# A nanobody against a Bacillus cereus group DUF1433 domain-containing protein

Target sequence: MNNKTNEEKEIVAKAEEVTIKYFKEREELDVVITGHEFSPNDFQTVFIDGHVKGDKSKTFGVGIEYGGGEYNISSRSYSKSLKLKE

Starting nanobody: QVQLVEYGGGSVQAGGYLRLSCVASGSILIILVAGWYRQAPGKERELVASIYSNGGTKYADSVKGRFTISRDNAKNTVYLQMNSLKPEDTAVYYCAAVSLSSRRFSYWGQGTQVTVSS

Computed backbone of the complex, before any changes:
């Protein structure tokens, strides 16, 4: 059985949850997740991509660091049209 | 297009200190995560320290409390301050970084030698 694939699915699910919660709670935005990408090496980070619900031009990429047992936002990047509170 | 170059390696006596620099050059570069690796002869390469764009840091247990990673975004530079150096810190030190423009692979420097004599 491929335990890496199942572990990665769990990591992605938790990282997406943290991402959605961040935008909802801190930015007051509903978002749509469009994809993910694991970092190379042992940096233990997954990048979560998406956009604001109803506006595909307002895109983001959020890095989630997961190697310490908690899921922490480690980076955030945004399209010019997406304005955040900080 | 992106190049990483390490500076600051050299020879010191045990108990000494060195500061390594990793300078990134090339197109507009936004570093999402960077780290310092080291490889001693006959050993596997190991992650020594990493720093994230949010300022978060992580350290290998063997260097915790002695090494400090930091970054200066204006200079596209990542630093490793190495204090209380020990002979077992002797290795080639490599800088690696993951950029916003290319998240699928790391850029690597060519390495700088650190030698700690007893």

The target's site combined a face of β-strands with adjoining loops. Its Phe43 and Phe47 offered hydrophobic surface, Glu37, Asp42, Asp49 and Glu65 carried negative charge, and the strand from Ile73 to Ser77 offered backbone hydrogen bonds. The nanobody engaged it through all three complementarity-determining regions (CDRs) and part of its framework. Numbering is sequential along each chain.

All structures and binding effects here were computed, and only experiment could confirm them. Each mutant was made from, and compared with, the best design so far, called the working design.

## Tyr52Arg, Ser99Asp, Arg104Tyr and Phe105Tyr

The binder's Tyr52 hydrogen-bonded to the target's Phe43 backbone and lay against Glu65 and Ser74. Binder Arg104 paired with target Glu37, while Phe105 grazed the target and Ser99 made no lasting contact. Together, the mutations were predicted to be highly unfavorable for binding. No reliable complex emerged, and no single change could be blamed.

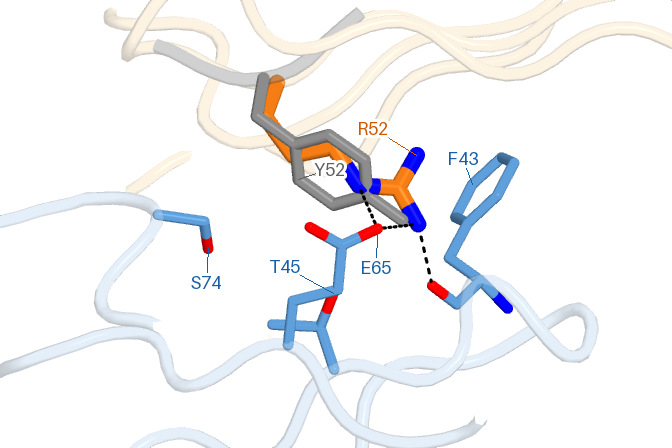
Tyr52Arg is shown with the old side chain gray, the new one orange, and target Phe43, Thr45, Glu65 and Ser74 blue. Only one of the repeated predictions is pictured each time, with dashes for its possible hydrogen bonds; the text follows the consensus of the predictions, so the two can differ.

## Ser106Phe

Ser106 in CDR3 hydrogen-bonded to target Asn41. Where phenylalanine replaced it, predicted affinity fell sharply. The mutant could not be placed with confidence; the ring may have been too bulky beside this target loop.

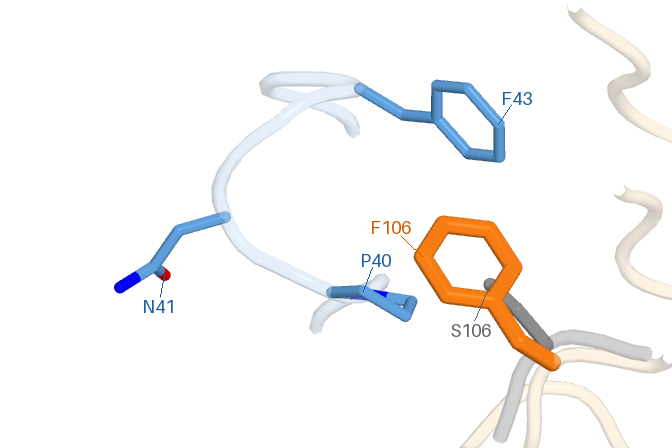
Ser106Phe is shown beside target Pro40, Asn41 and Phe43.

## Lys58Gln

Lys58 in CDR2 formed a salt bridge with target Glu65 and a hydrogen bond with Gln44. The Lys58Gln mutant showed reduced computed binding. Glutamine hydrogen-bonded to Glu65 but lost the charge pairing and the Gln44 bond, which probably explained the decline.

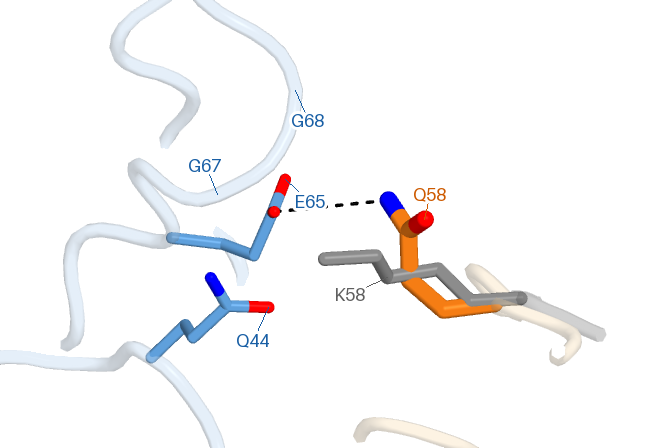
Lys58Gln is shown near target Gln44 and Glu65.

## Arg104Gly

Arg104 in CDR3 lay against target Glu37 in a salt bridge. The Arg104Gly mutant was expected to bind more weakly than the working design. Its placement was uncertain, but lost charge pairing and a looser loop were plausible causes.

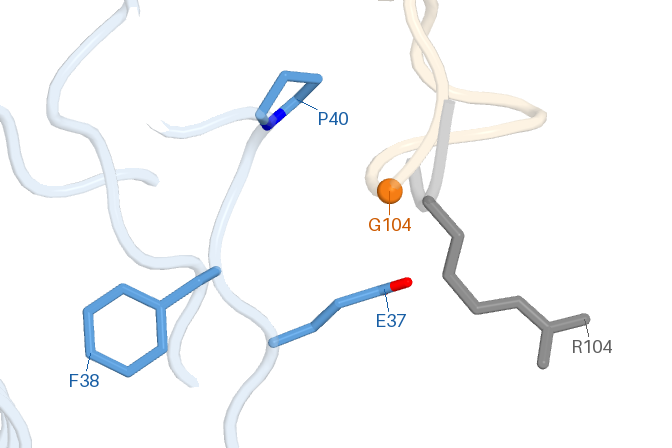
Arg104Gly is shown with target Glu37, Phe38 and Pro40.

## Gly35Ser

Gly35 in CDR1 only brushed target Phe43. By the model's reckoning, Gly35Ser made a far weaker binder. No dependable arrangement was found, perhaps because even a small side chain lacked room.

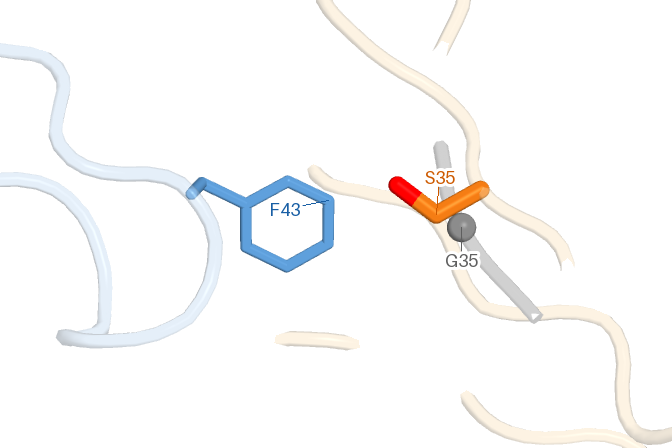
Gly35Ser is shown beside target Phe43.

## Tyr52Asp

This mutation removed the CDR2 tyrosine that touched target Phe43, Glu65 and Ser74. It counted as a predicted loss for binding. Aspartate still touched Ser74, but gave up the Phe43 backbone bond and brought negative charge close to Glu65, probably causing repulsion.

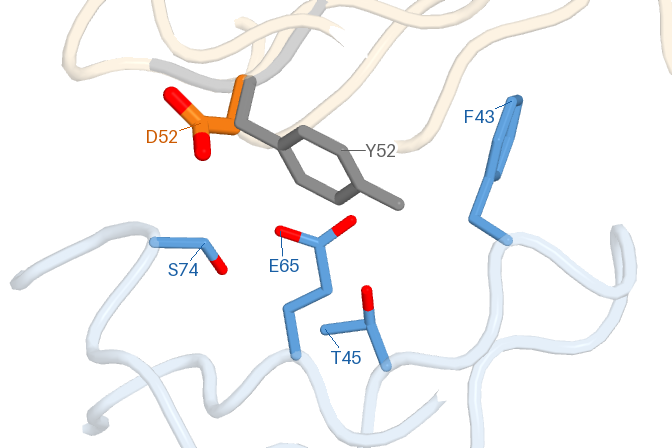
Tyr52Asp is shown among target Phe43, Thr45, Glu65 and Ser74.

## Ser50Asp, Tyr52Ser, Phe105Gln and Ser106Asp

Binder Ser50 and Tyr52 both contacted target Phe43, while binder Phe105 skimmed target Pro40 and Ser106 bonded to target Asn41. The combination was computed to be very unfavorable for binding. No clear binding mode remained. Adding carboxylates to an acidic site may have hurt, though the effects were inseparable.

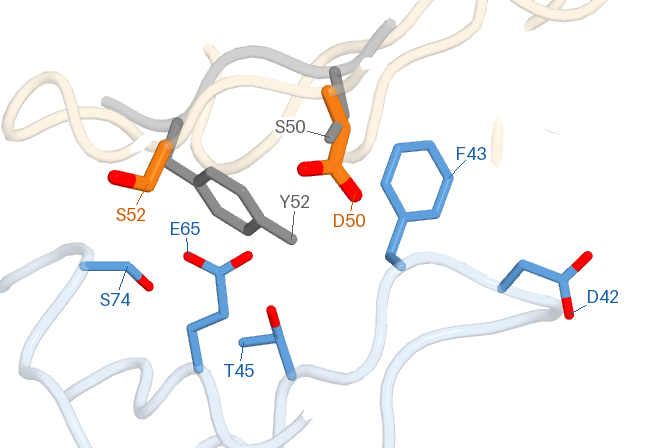
Tyr52Ser and Ser50Asp are shown near target Asp42, Phe43 and Glu65.

## Leu32Phe, Gly35Ser, Tyr52Lys and Ser106Thr

Binder Leu32 rested on target Phe47, Gly35 and Tyr52 bordered target Phe43, and Ser106 bonded to target Asn41. With all four replaced, modelled affinity dropped steeply. The contacts were uncertain. Gly35Ser had been damaging alone, so little could be concluded about the others.

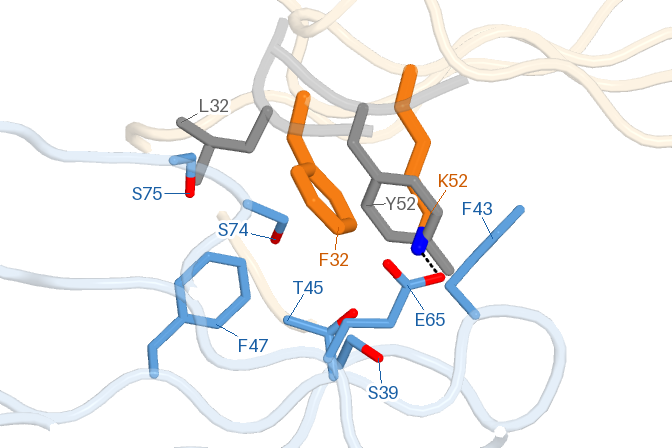
Tyr52Lys and Leu32Phe are shown near target Phe43, Phe47 and Glu65.

## Leu100Ser

Leu100 in CDR3 leaned on target Ser77. The Leu100Ser mutant showed reduced predicted binding. It had no well-defined position on the target, and serine was probably too short to preserve the packing.

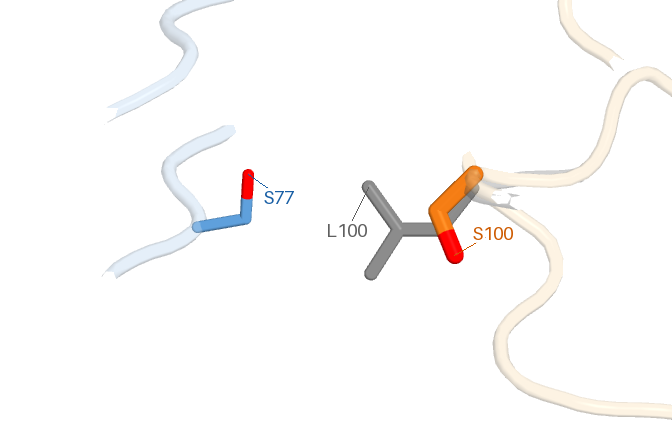
Leu100Ser is overlaid on the earlier design's pose beside target Ser77.

## Ser53Glu

Ser53 in CDR2 hydrogen-bonded to the backbone of target Ser74. The Ser53Glu mutant was expected to bind more strongly, and it replaced the starting sequence as the working design. Glutamate traded that bond for packing against target Ser75, while binder Tyr37, Leu47 and Ala96 gained contacts with target Asn41 or Phe43 and some Asp42 and Pro40 contacts lapsed. The longer reach may have helped, but these exchanges gave no clear explanation.

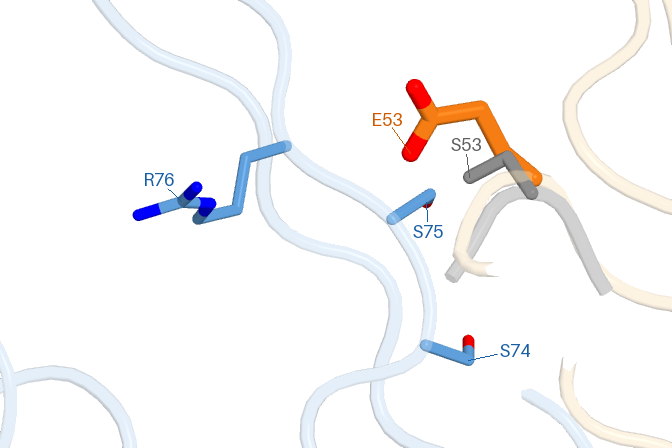
Ser53Glu is shown along target Ser74, Ser75 and Arg76.

## Val98Ser

Val98 in CDR3 sat against target Phe43 and Phe47. The model judged Val98Ser a much weaker binder than the working design. No trustworthy complex formed, presumably because a small polar group suited the aromatic patch poorly.

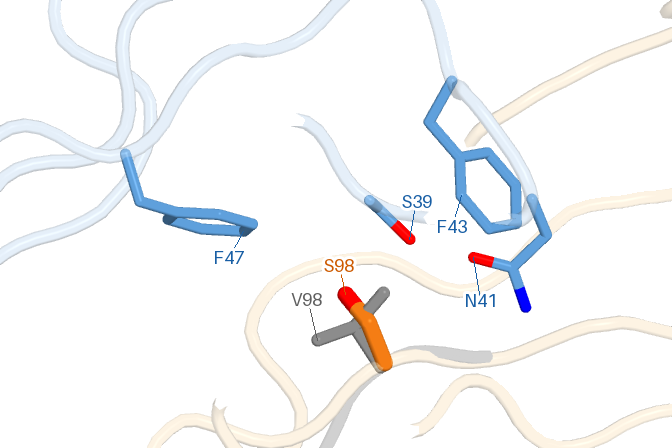
Val98Ser is overlaid on the earlier design's pose near target Phe43 and Phe47.

## Tyr52Gln

Binder Tyr52 still bonded to the target's Phe43 backbone and touched Glu65 and Ser74. Tyr52Gln was a predicted winner for binding and was carried forward. Glutamine kept the packing and exchanged the backbone bond for hydrogen bonds to target Thr45 and Ser74, while binder Lys58 gained one to the target's Tyr66 backbone. Longer than aspartate and uncharged, glutamine probably reached these partners without repelling Glu65.

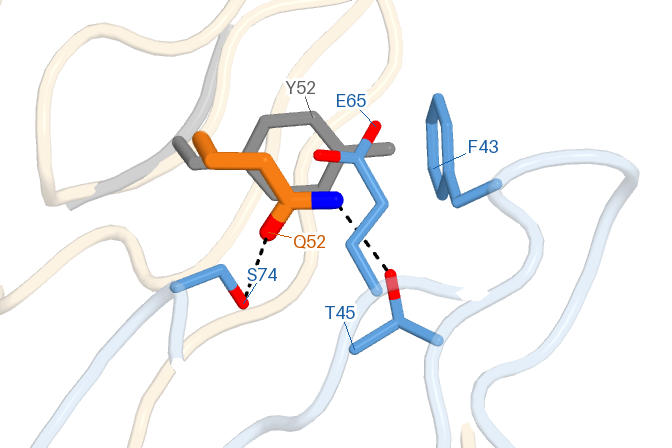
Tyr52Gln is shown among target Phe43, Thr45, Glu65 and Ser74.

## Val33Ile, Gly56Asp, Arg104Gly and Phe105Lys

Val33 in CDR1 touched target Phe43, and Gly56 in CDR2 had no steady partner. Binder Arg104 paired with target Glu37, and Phe105 grazed target Pro40. The set was predicted to be favorable for binding, and all four mutations entered the working design.

Ile33 additionally reached target Thr45, Gly104 bonded to Glu37 through its own backbone, and Lys105 stayed peripheral. Binder Tyr37 and Gln52 gained hydrogen bonds to target Asp42 and Glu65, respectively. Fuller packing may have helped, but no mutation could be credited individually: Asp56 sat near the like-charged Glu65, and Arg104Gly alone had been harmful.

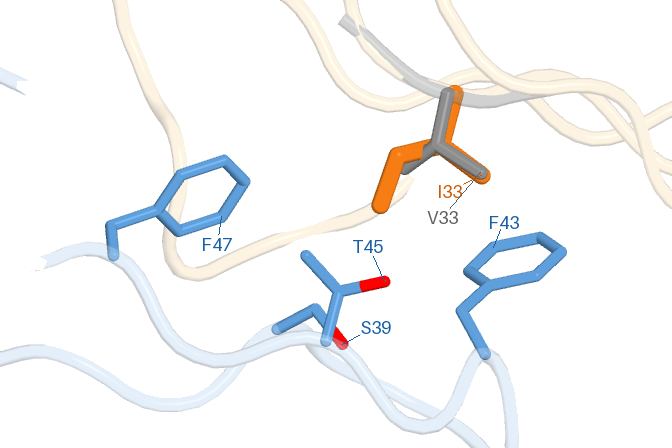
Val33Ile is shown with target Ser39, Phe43, Thr45 and Phe47.

## Gly35Asp

Binder Gly35 lay at the edge of target Phe43. Where aspartate was introduced, computed affinity plunged. As with serine, no convincing complex resulted, suggesting a need for glycine's small size or backbone freedom.

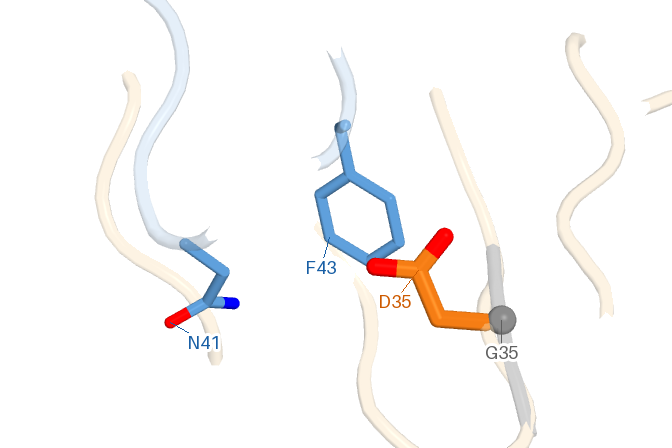
Gly35Asp is overlaid on the earlier design's pose near target Asn41 and Phe43.

## Asn54Ser

Asn54 in CDR2 hydrogen-bonded to the target's Ile73 backbone, and met target Ser74 through packing and a backbone-to-backbone bond. The Asn54Ser mutant showed essentially unchanged predicted binding and was not kept. Serine lost only the Ile73 bond, which therefore seemed dispensable.

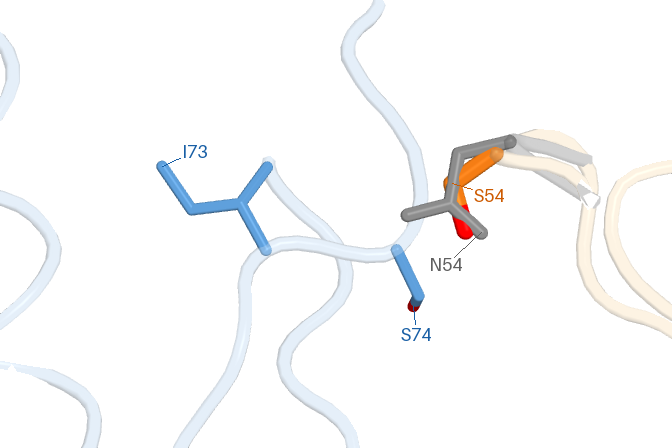
Asn54Ser is shown beside target Ile73 and Ser74.

## Leu32His

Leu32 in CDR1 rested on target Phe47. Binding of the Leu32His mutant was expected to be far weaker than the working design's. Histidine touched target Phe47 and Ser75, while binder Gln52 lost its bond to target Glu65. The contacts hardly explained so large a loss, though burying a polar ring may have been costly.

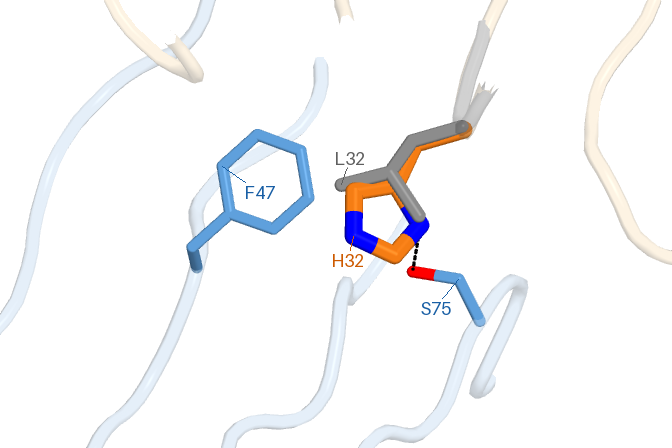
Leu32His is shown with target Phe47 and Ser75.

## Ser106Val

Binder Ser106 still hydrogen-bonded to target Asn41. By the model's reckoning, Ser106Val bound about as well as the working design, which was retained. Valine gave up that bond and settled against target Pro40; binder Arg103 gained packing on target Glu37, and Gln52 lost its Glu65 bond. Given the phenylalanine result, size seemed to matter more here than the hydroxyl.

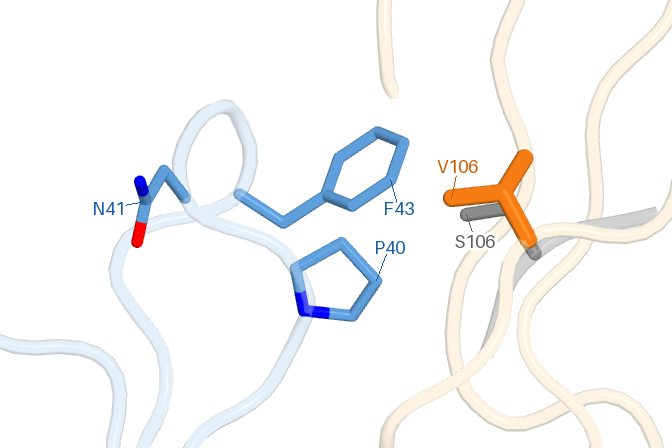
Ser106Val is shown beside target Pro40, Asn41 and Phe43.

## The final design

The best design carried Val33Ile, Tyr52Gln, Ser53Glu, Gly56Asp, Arg104Gly and Phe105Lys. It was predicted to bind far better than the starting nanobody, with a confidently modelled interface.

Final sequence: QVQLVEYGGGSVQAGGYLRLSCVASGSILIILIAGWYRQAPGKERELVASIQENGDTKYADSVKGRFTISRDNAKNTVYLQMNSLKPEDTAVYYCAAVSLSSRGKSYWGQGTQVTVSS

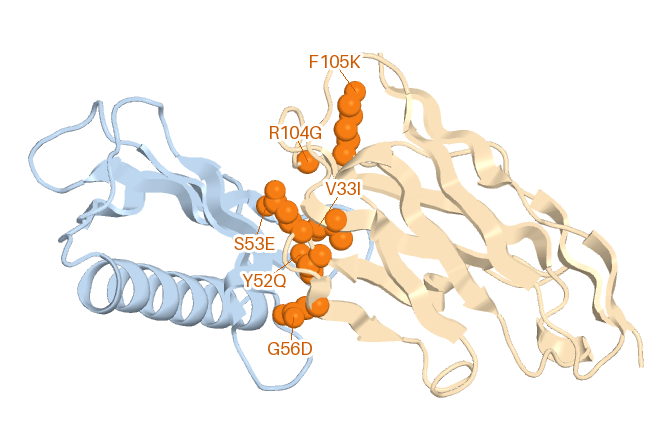
The final complex is shown with the target pale blue, the binder pale orange and the mutated side chains as orange spheres.

## What the target wanted from a binder

The predictions favored aliphatic side chains over the target's Phe43 and Phe47, supplied by binder Leu32, Ile33 and Val98, with glycine at binder position 35 and Leu100 against target Ser77. In CDR2 they favored a neutral glutamine at 52 to bond with target Thr45 and Ser74, glutamate at 53 against target Ser75, and a positive lysine at 58 opposite target Glu65. Binder Arg103, paired with target Glu37 and Asp49, and framework Tyr37 and Leu47, beside target Asp42, also belonged to the interface but were never varied.

Serine at binder position 54 and valine at 106 were tolerated, while removing Arg104 succeeded only in combination. The predictions argued against polar replacements at 32, 98 and 100, a side chain at 35, negative charge at 52, loss of charge at 58 and a bulky ring at 106.